User: The target is an NYN domain-containing protein from Nocardioides, possibly just one domain of it. Where does the nanobody sit?

Target: MVQTALLWDFDNVIVGKAHLRELASTLGALVDSGAPRIAAAHRHRYLAYRLLLSEHGFEVLSGGRRASGADRELLKRGRHLLGLGTRRFVVASNDGRFSALAPPGELQVVTMDPRQVSRRLARAAIDVRVLHIPNVGNRPEG

Starting nanobody: EVQLVESGGGVVQPGGSLRLSCVASRIDIEYLNMAWYRQTPGNQRDWLATIKDDGDTYYADSVKGRFTVSRDNAKNTVYLQMNSLRPEDTALYYCRDNLFLYWGQGTLVTVSS

The two are predicted to dock like this:
């Protein structure tokens, strides 16, 4: 059985507040209950939503205040997990930066809008899954 | 305009084998990762196997060791060899590209005694 982890780029794949618990639950169901579930967000959203995400089994990383901070922390954790034997990642993001985990990682990309998935990420992925969750209202504010 | 056409489905006994084909037109699969999925009524499509443009292959745990994905770029075709079939493999089988996300129409596989 292939060791799998879930990486959630919270600033990139996100829905309005009314549907955020549904998204967290839907993403969590894509991996085994014991699999690592890691989310990362800009400091503002981290502070606002870390408890909600923790309720859904996510370890939540703060990216600090820099625009690229969340992505960097999530990639750092992904590389650490590779060192521990994780080989497959369910990646909720459109951002091409996550292609850096493959190889040796096997990426299953999860998106709300397949047209936004970078070509670089799509080429690296072994699977691209489109979620159909109602996305009404504004993005969660931090 | 782009078409992916699956074929090779049918009725087979448990333990049997089938080979599915996916012929692409108006899209050149040579530069694409191609994948197979299946769907049962009332459920989402499940990812089964991927063959990358470089020939590397990847499988879902449920089919690893029983299914083999391959490609023939000259024929613009992807294959799924299915061995040791089980009743739970009964489904509509689809191929898809991983870049433009075009779907085929599906081919039905029924595993029944």
């Amino acid at each position: 059985m292939v060791q799998t982890a879930l990486l959630w780029d919270f600033d990139n794949v996100i829905v309005g507040k009314a549907h955020l618990r549904e998204l967290a639950s839907t993403l969590g169901a894509l991996v085994d209950s014991g699999a690592p579930r890691i989310a990362a967000a800009h400091r503002h959203r981290y502070l606002a939503y870390r408890l909600l995400l923790s309720e859904h089994g996510f370890e939540v990383l703060s990216g600090g205040r820099r625009a690229s901070g969340a992505d960097r922390e999530l990639l750092k954790r992904g590389r650490h997990l590779l060192g521990l034997g994780t080989r497959r990642f369910v990646v909720a993001s459109n951002d091409g930066r996550f292609s850096a985990l493959a190889p040796p990682g096997e990426l299953q990309v999860v998106t709300m809008d397949p047209r936004q998935v970078s070509r670089r990420l799509a080429r690296a992925a072994i699977d691209v899954r489109v979620l159909h969750i109602p996305n009404v209202g504004n993005r969660p504010e931090g | 305009e782009v078409q992916l056409v699956e074929s090779g489905g049918g009725v087979v006994q448990p333990g049997g084998s089938l080979r599915l084909s996916c012929v692409a037109s108006r899209i050149d699969i040579e530069y694409l990762n191609m994948a197979w999925y299946r769907q049962t009524p009332g459920n989402q499509r499940d990812w089964l196997a991927t063959i990358k443009d470089d020939g590397d292959t990847y499988y879902a745990d449920s089919v690893k060791g029983r299914f083999t994905v391959s490609r023939d770029n000259a024929k613009n075709t992807v294959y799924l060899q299915m061995n040791s079939l089980r009743p739970e493999d009964t489904a509509l089988y689809y191929c898809r590209d991983n870049l433009f996300l075009y779907w085929g129409q599906g081919t039905l596989v029924t595993v029944s005694s």

Expert: Mainly along the target's helix, loop and strand from Pro114 to Val128, with Arg88 and Glu106 alongside. Numbering is sequential along each chain, not by an antibody scheme. All structures and binding outcomes here are computed, not measured.

User: Does mutating the binder's tyrosine 59 to proline and asparagine 98 to arginine tighten its hold?

Expert: Seemingly not; the predicted grip loosens. In the parent sequence, the best so far, Tyr59 in CDR2 hydrogen-bonds through its backbone to target Arg88, and Asn98 in CDR3 bonds to the backbone of target Ile126. The new design has no reliable pose, and neither mutation can be singled out.

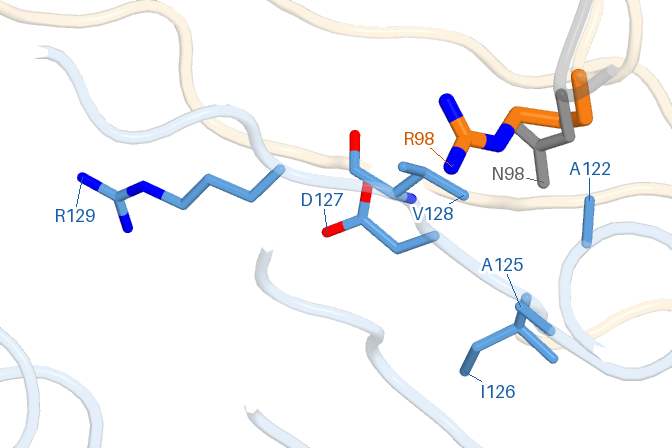
Asparagine 98 to arginine, overlaid on the parent pose near target Ile126 and Asp127, with the old side chain gray, the new orange and target residues blue. Only one of the repeated predictions is pictured each time, with dashes for its possible hydrogen bonds; only those that persist from model to model count as bonds in the text.

User: Should I worry about tyrosine 59 to isoleucine with leucine 99 to phenylalanine?

Expert: Yes, binding is predicted to worsen greatly. Leu99 in CDR3 rests against target Arg119. A ring may fit poorly there, or isoleucine may disturb the backbone bond to target Arg88, but the model cannot place this design with confidence.

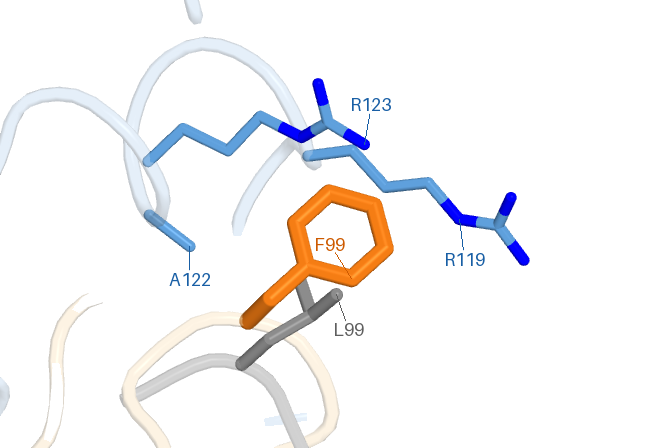
Leucine 99 to phenylalanine, beside target Arg119, Ala122 and Arg123.

User: What is the effect of leucine 101 to aspartate?

Expert: Negative, by prediction. Leu101 in CDR3 lies against target Pro114 and Val128. No dependable pose emerges with aspartate, whose charge is probably costly to bury against these nonpolar residues.

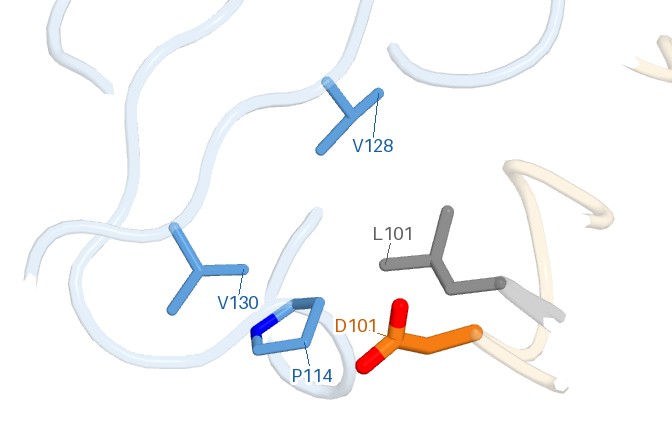
Leucine 101 to aspartate, beside target Pro114, Val128 and Val130.

User: I'm curious whether glutamate 30 to arginine with leucine 99 to isoleucine binds more firmly than the parent sequence.

Expert: Yes, far more firmly in the prediction, and this becomes the parent sequence. Position 30 in CDR1 has no consistent target contact before or after, and Ile99 leans on target Arg119 as leucine does. Binder Asn98 shifts its hydrogen bond from the backbone of target Ile126 to that of Ala122. These modest changes neither explain so large a gain nor show which mutation supplies it.

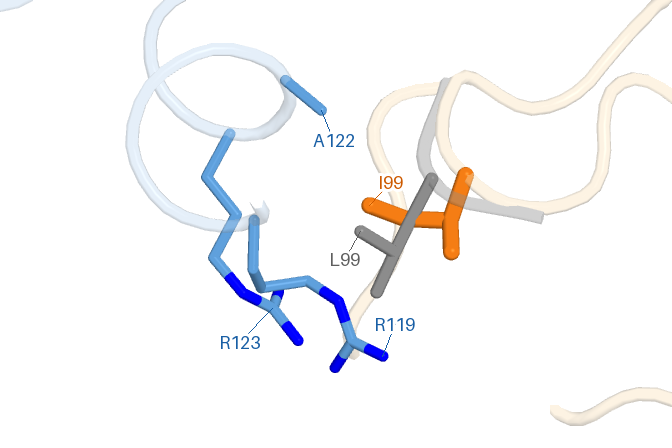
Leucine 99 to isoleucine, beside target Arg119, Ala122 and Arg123.

User: Does the tyrosine 58 to tryptophan design hold on more tightly?

Expert: Seemingly not; its modelled grip loosens sharply. Tyr58 in CDR2 sits against target Glu106 and Ile126. With tryptophan the binder docks differently, the new ring meeting target Asn94, Asp95 and Ser118 and bonding to the Gln116 backbone. The larger ring may not fit the original site.

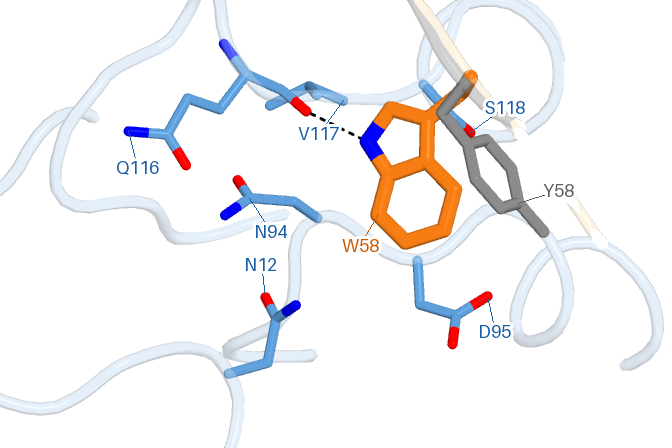
Tyrosine 58 to tryptophan, with the old binder overlaid on the new pose near target Asn94, Asp95, Gln116 and Ser118.

User: I'm worried leucine 101 to arginine might wreck binding. Should I be?

Expert: Yes, predicted binding is much worse, with no trustworthy pose. Both charges fare poorly here, suggesting that target Pro114 and Val128 prefer a nonpolar partner.

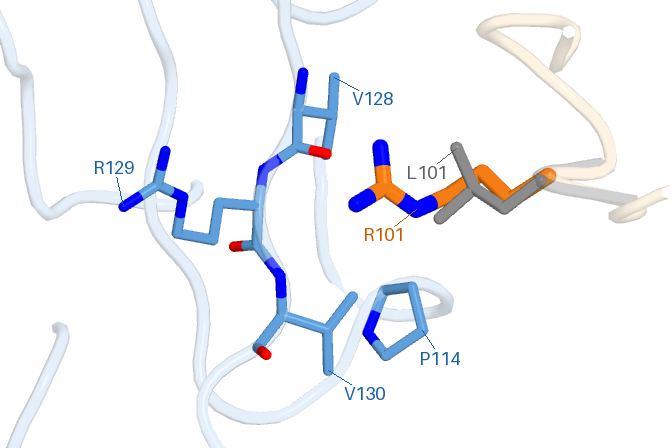
Leucine 101 to arginine, overlaid on the parent pose near target Pro114 and Val128.

User: Briefly, how does arginine 96 to tyrosine affect binding?

Expert: Very negatively, as modelled. Arg96 in CDR3 forms a salt bridge with target Asp127 and a hydrogen bond to the Val128 backbone. The design's placement is uncertain, but neutral, rigid tyrosine probably cannot replace arginine's charge and flexible reach.

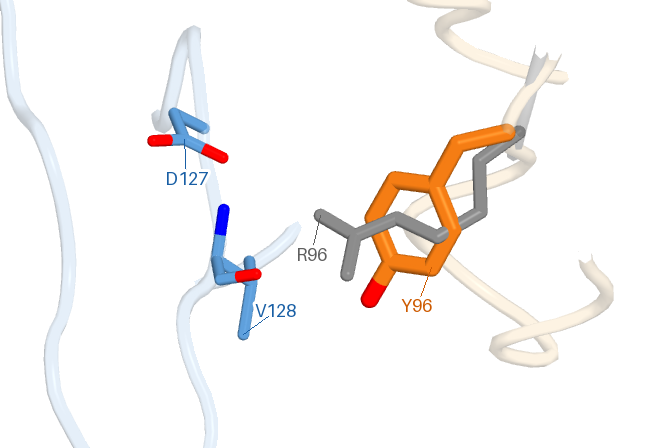
Arginine 96 to tyrosine, overlaid on the parent pose near target Asp127 and Val128.

User: Do lysine 52 to phenylalanine and aspartate 53 to tyrosine leave the target more firmly bound?

Expert: No, far less firmly, the model predicts, and it finds no convincing pose. In CDR2, Lys52 hydrogen-bonds to the backbone of target Ala124, while Asp53 only grazes target Arg123. Phenylalanine cannot donate that bond, though either ring could be responsible.

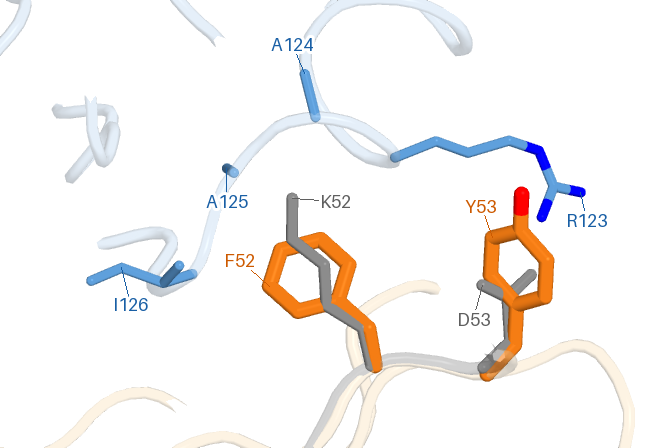
Lysine 52 to phenylalanine and aspartate 53 to tyrosine, overlaid on the parent pose near target Arg123 and Ala124.

User: Does tyrosine 31 to threonine give a tighter hold?

Expert: Seemingly yes; predicted binding improves, and Thr31 joins the parent sequence. Tyr31 in CDR1 bonds through its backbone to target Arg123, whereas threonine makes no lasting contact in this design. The contacts do not explain the gain.

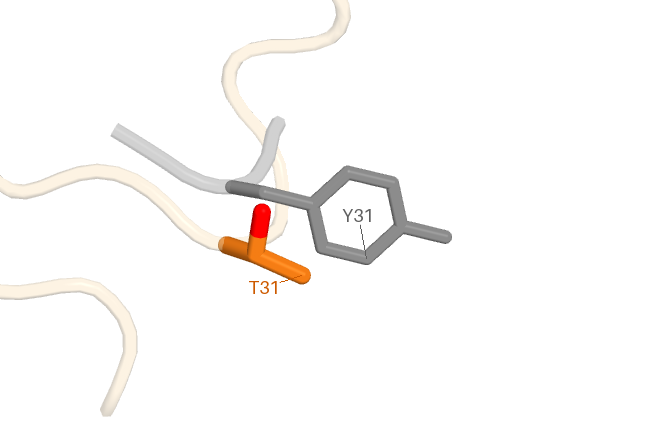
Tyrosine 31 to threonine, with no target residue close enough to draw.

User: Is lysine 52 to glutamate with phenylalanine 100 to tyrosine cause for worry?

Expert: Yes, binding is expected to fall steeply, and the pose is unresolved. Phe100 in CDR3 only brushes target Arg119. Glutamate cannot donate lysine's hydrogen bond to the target's Ala124 backbone, a plausible cause, although Lys52 is not mutated alone.

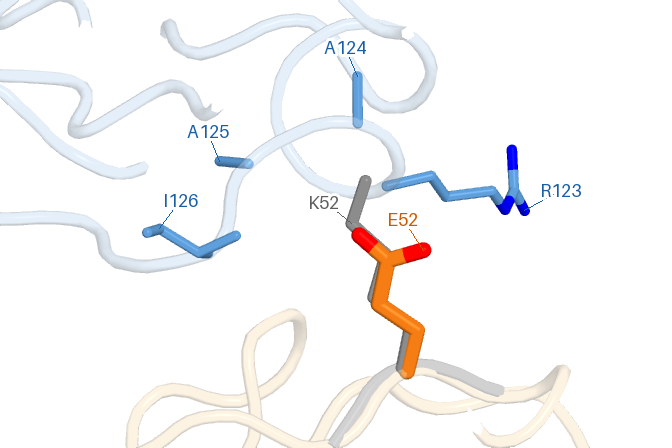
Lysine 52 to glutamate, overlaid on the parent pose near target Arg123 and Ala124.

User: In short, what is the effect of isoleucine 99 to arginine?

Expert: Strongly negative, by prediction. In the current parent sequence, Ile99 nestles against target Arg119, Ala122 and Arg123. Arginine still touches Arg119 but brings positive charge close to both target arginines, probably causing repulsion. Binder Asn98 gains a bond to the target's Ala125 backbone, while binder Asp61 loses contact with target Met1 and Val2.

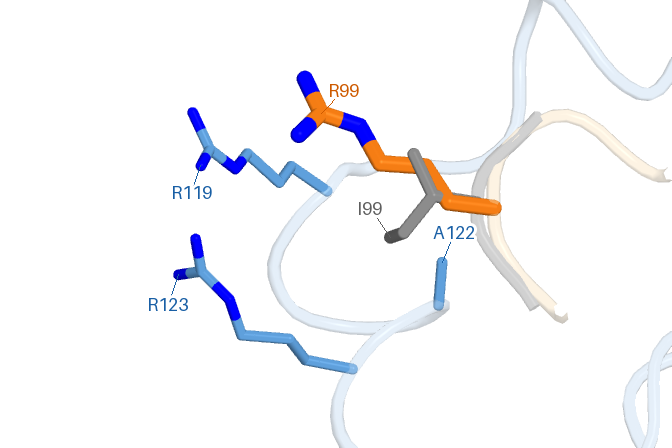
Isoleucine 99 to arginine, beside target Arg119, Ala122 and Arg123.

User: I wonder whether asparagine 98 to valine with isoleucine 99 to leucine binds more firmly.

Expert: No, about as firmly in the model, so the parent sequence stays. Asn98 by now only skims the target; Val98 rests on target Asp127, and Leu99 on target Val117 and Ala122. Binder Leu101 moves from target Val128 to Val130, and binder Arg96 loses its salt bridge. Gains and losses may cancel.

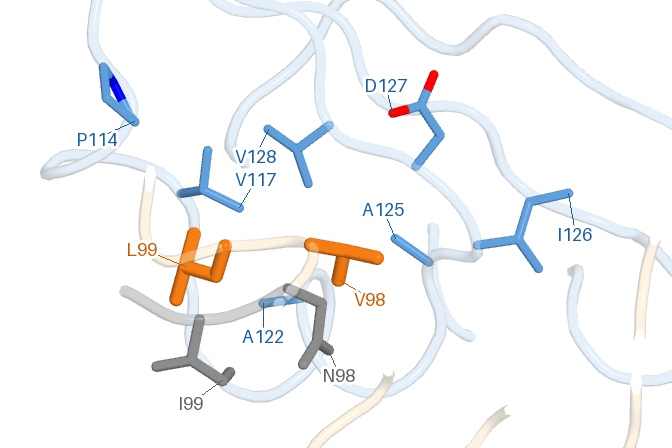
Asparagine 98 to valine and isoleucine 99 to leucine, beside target Val117, Ala122 and Asp127.

User: Does asparagine 33 to aspartate with tyrosine 58 to arginine tighten the grip?

Expert: Seemingly not; the predicted grip is far looser. Asn33 in CDR1 hydrogen-bonds to the target backbone at Arg123 and Ala125. The mutated binder sits differently, with Asp33 against target Ala67, and Arg58 touching target Ser118 and bonding to the Gln116 backbone. Losing either the amide donor or the tyrosine packing could unseat it.

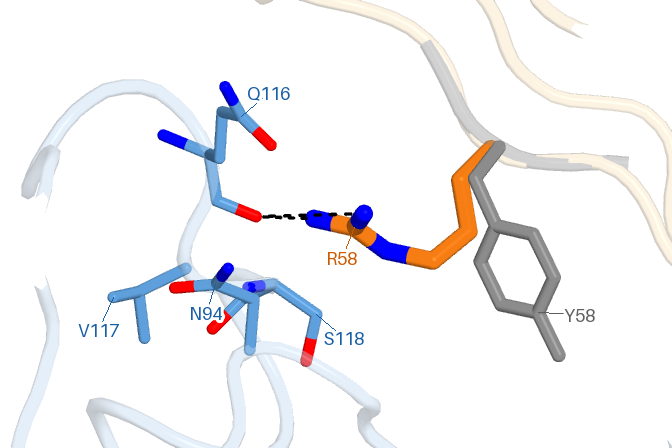
Tyrosine 58 to arginine, with the old binder overlaid on the new pose near target Gln116 and Ser118.

User: Should asparagine 33 to methionine with threonine 50 to isoleucine worry me?

Expert: Yes, computed binding is far worse. Thr50 in CDR2 touches target Ile126 and bonds to its backbone. The pose changes, leaving Met33 in faint contact with target Asp11 and Ala67, and Ile50 with target Asn12. Both mutations remove groups that bond to the target backbone, which may explain the loss.

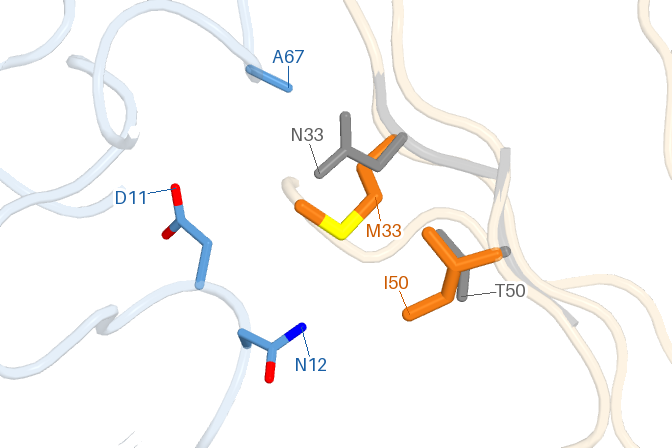
Asparagine 33 to methionine and threonine 50 to isoleucine, with the old binder overlaid on the new pose near target Asp11, Asn12 and Ala67.

User: What is the effect of tyrosine 58 to tryptophan now that Thr31 is present?

Expert: Strongly negative again in the prediction, this time without a credible pose. That reinforces the inference that tyrosine fits better against target Glu106 and Ile126.

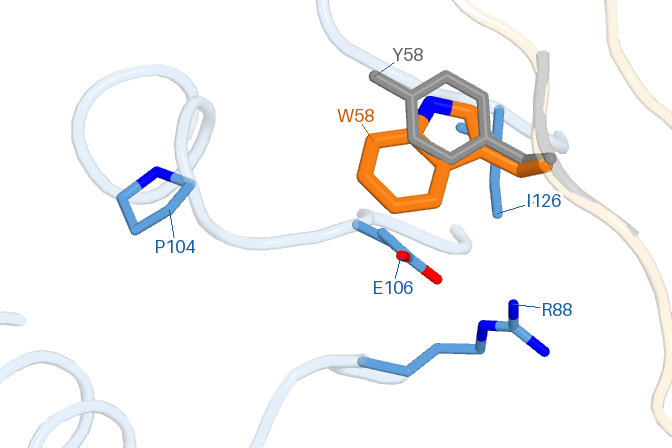
Tyrosine 58 to tryptophan, overlaid on the parent pose near target Glu106 and Ile126.

User: Does phenylalanine 100 to asparagine leave the target more firmly bound?

Expert: Yes, more firmly as modelled, and the mutation is kept. Where the ring scarcely reaches target Arg119, Asn100 hydrogen-bonds to it, so a small polar group seems to suit this charged neighbor. Binder Asp53 gains a salt bridge with target Arg123. Meanwhile binder Arg96 loses its bridge to target Asp127, and binder Asn33 its bond to the target's Ala125 backbone.

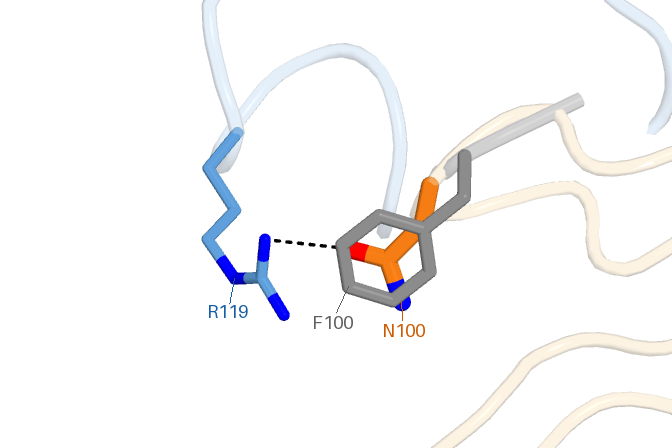
Phenylalanine 100 to asparagine, beside target Arg119.

User: Which design is best overall, and what does this target want?

Expert: The best carries Arg30, Thr31, Ile99 and Asn100, and is predicted to bind far better than the start, with a confidently modelled interface.

Its sequence: EVQLVESGGGVVQPGGSLRLSCVASRIDIRTLNMAWYRQTPGNQRDWLATIKDDGDTYYADSVKGRFTVSRDNAKNTVYLQMNSLRPEDTALYYCRDNINLYWGQGTLVTVSS

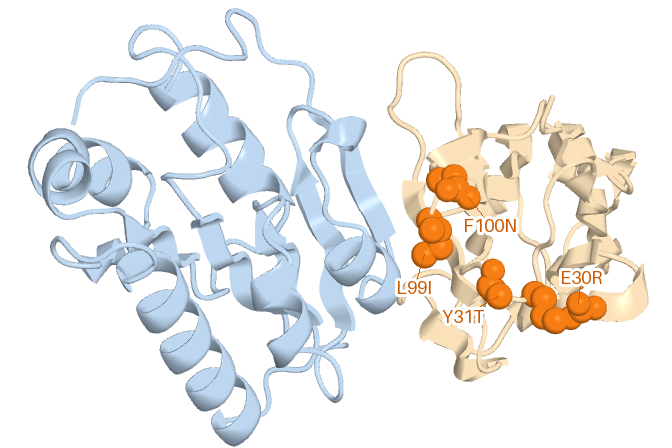
The whole final complex, with the target pale blue, the binder pale orange and the mutated side chains as orange spheres.

The predictions favor hydrogen-bond donors facing the target backbone: binder Asn33 to Arg123, Lys52 to Ala124, Thr50 to Ile126 and Arg96 to Val128. The backbones of binder Thr31 and Tyr59 also bond to target Arg123 and Arg88, respectively, in this complex. Framework Tyr37 and Trp47, never mutated, cover target Asp127, with Trp47 also against Arg88 and Ile126.

For packing, they favor tyrosine at binder position 58, nonpolar leucine at 101 and an aliphatic side chain at 99. Near the target's arginines they favor polar or acidic partners, such as Asn100 and Asp53. They disfavor charge at 101, arginine at 99, tryptophan at 58 and tyrosine at 96. Removing the donors at 33, 50 or 52 also looks costly, though that evidence comes only from paired mutations.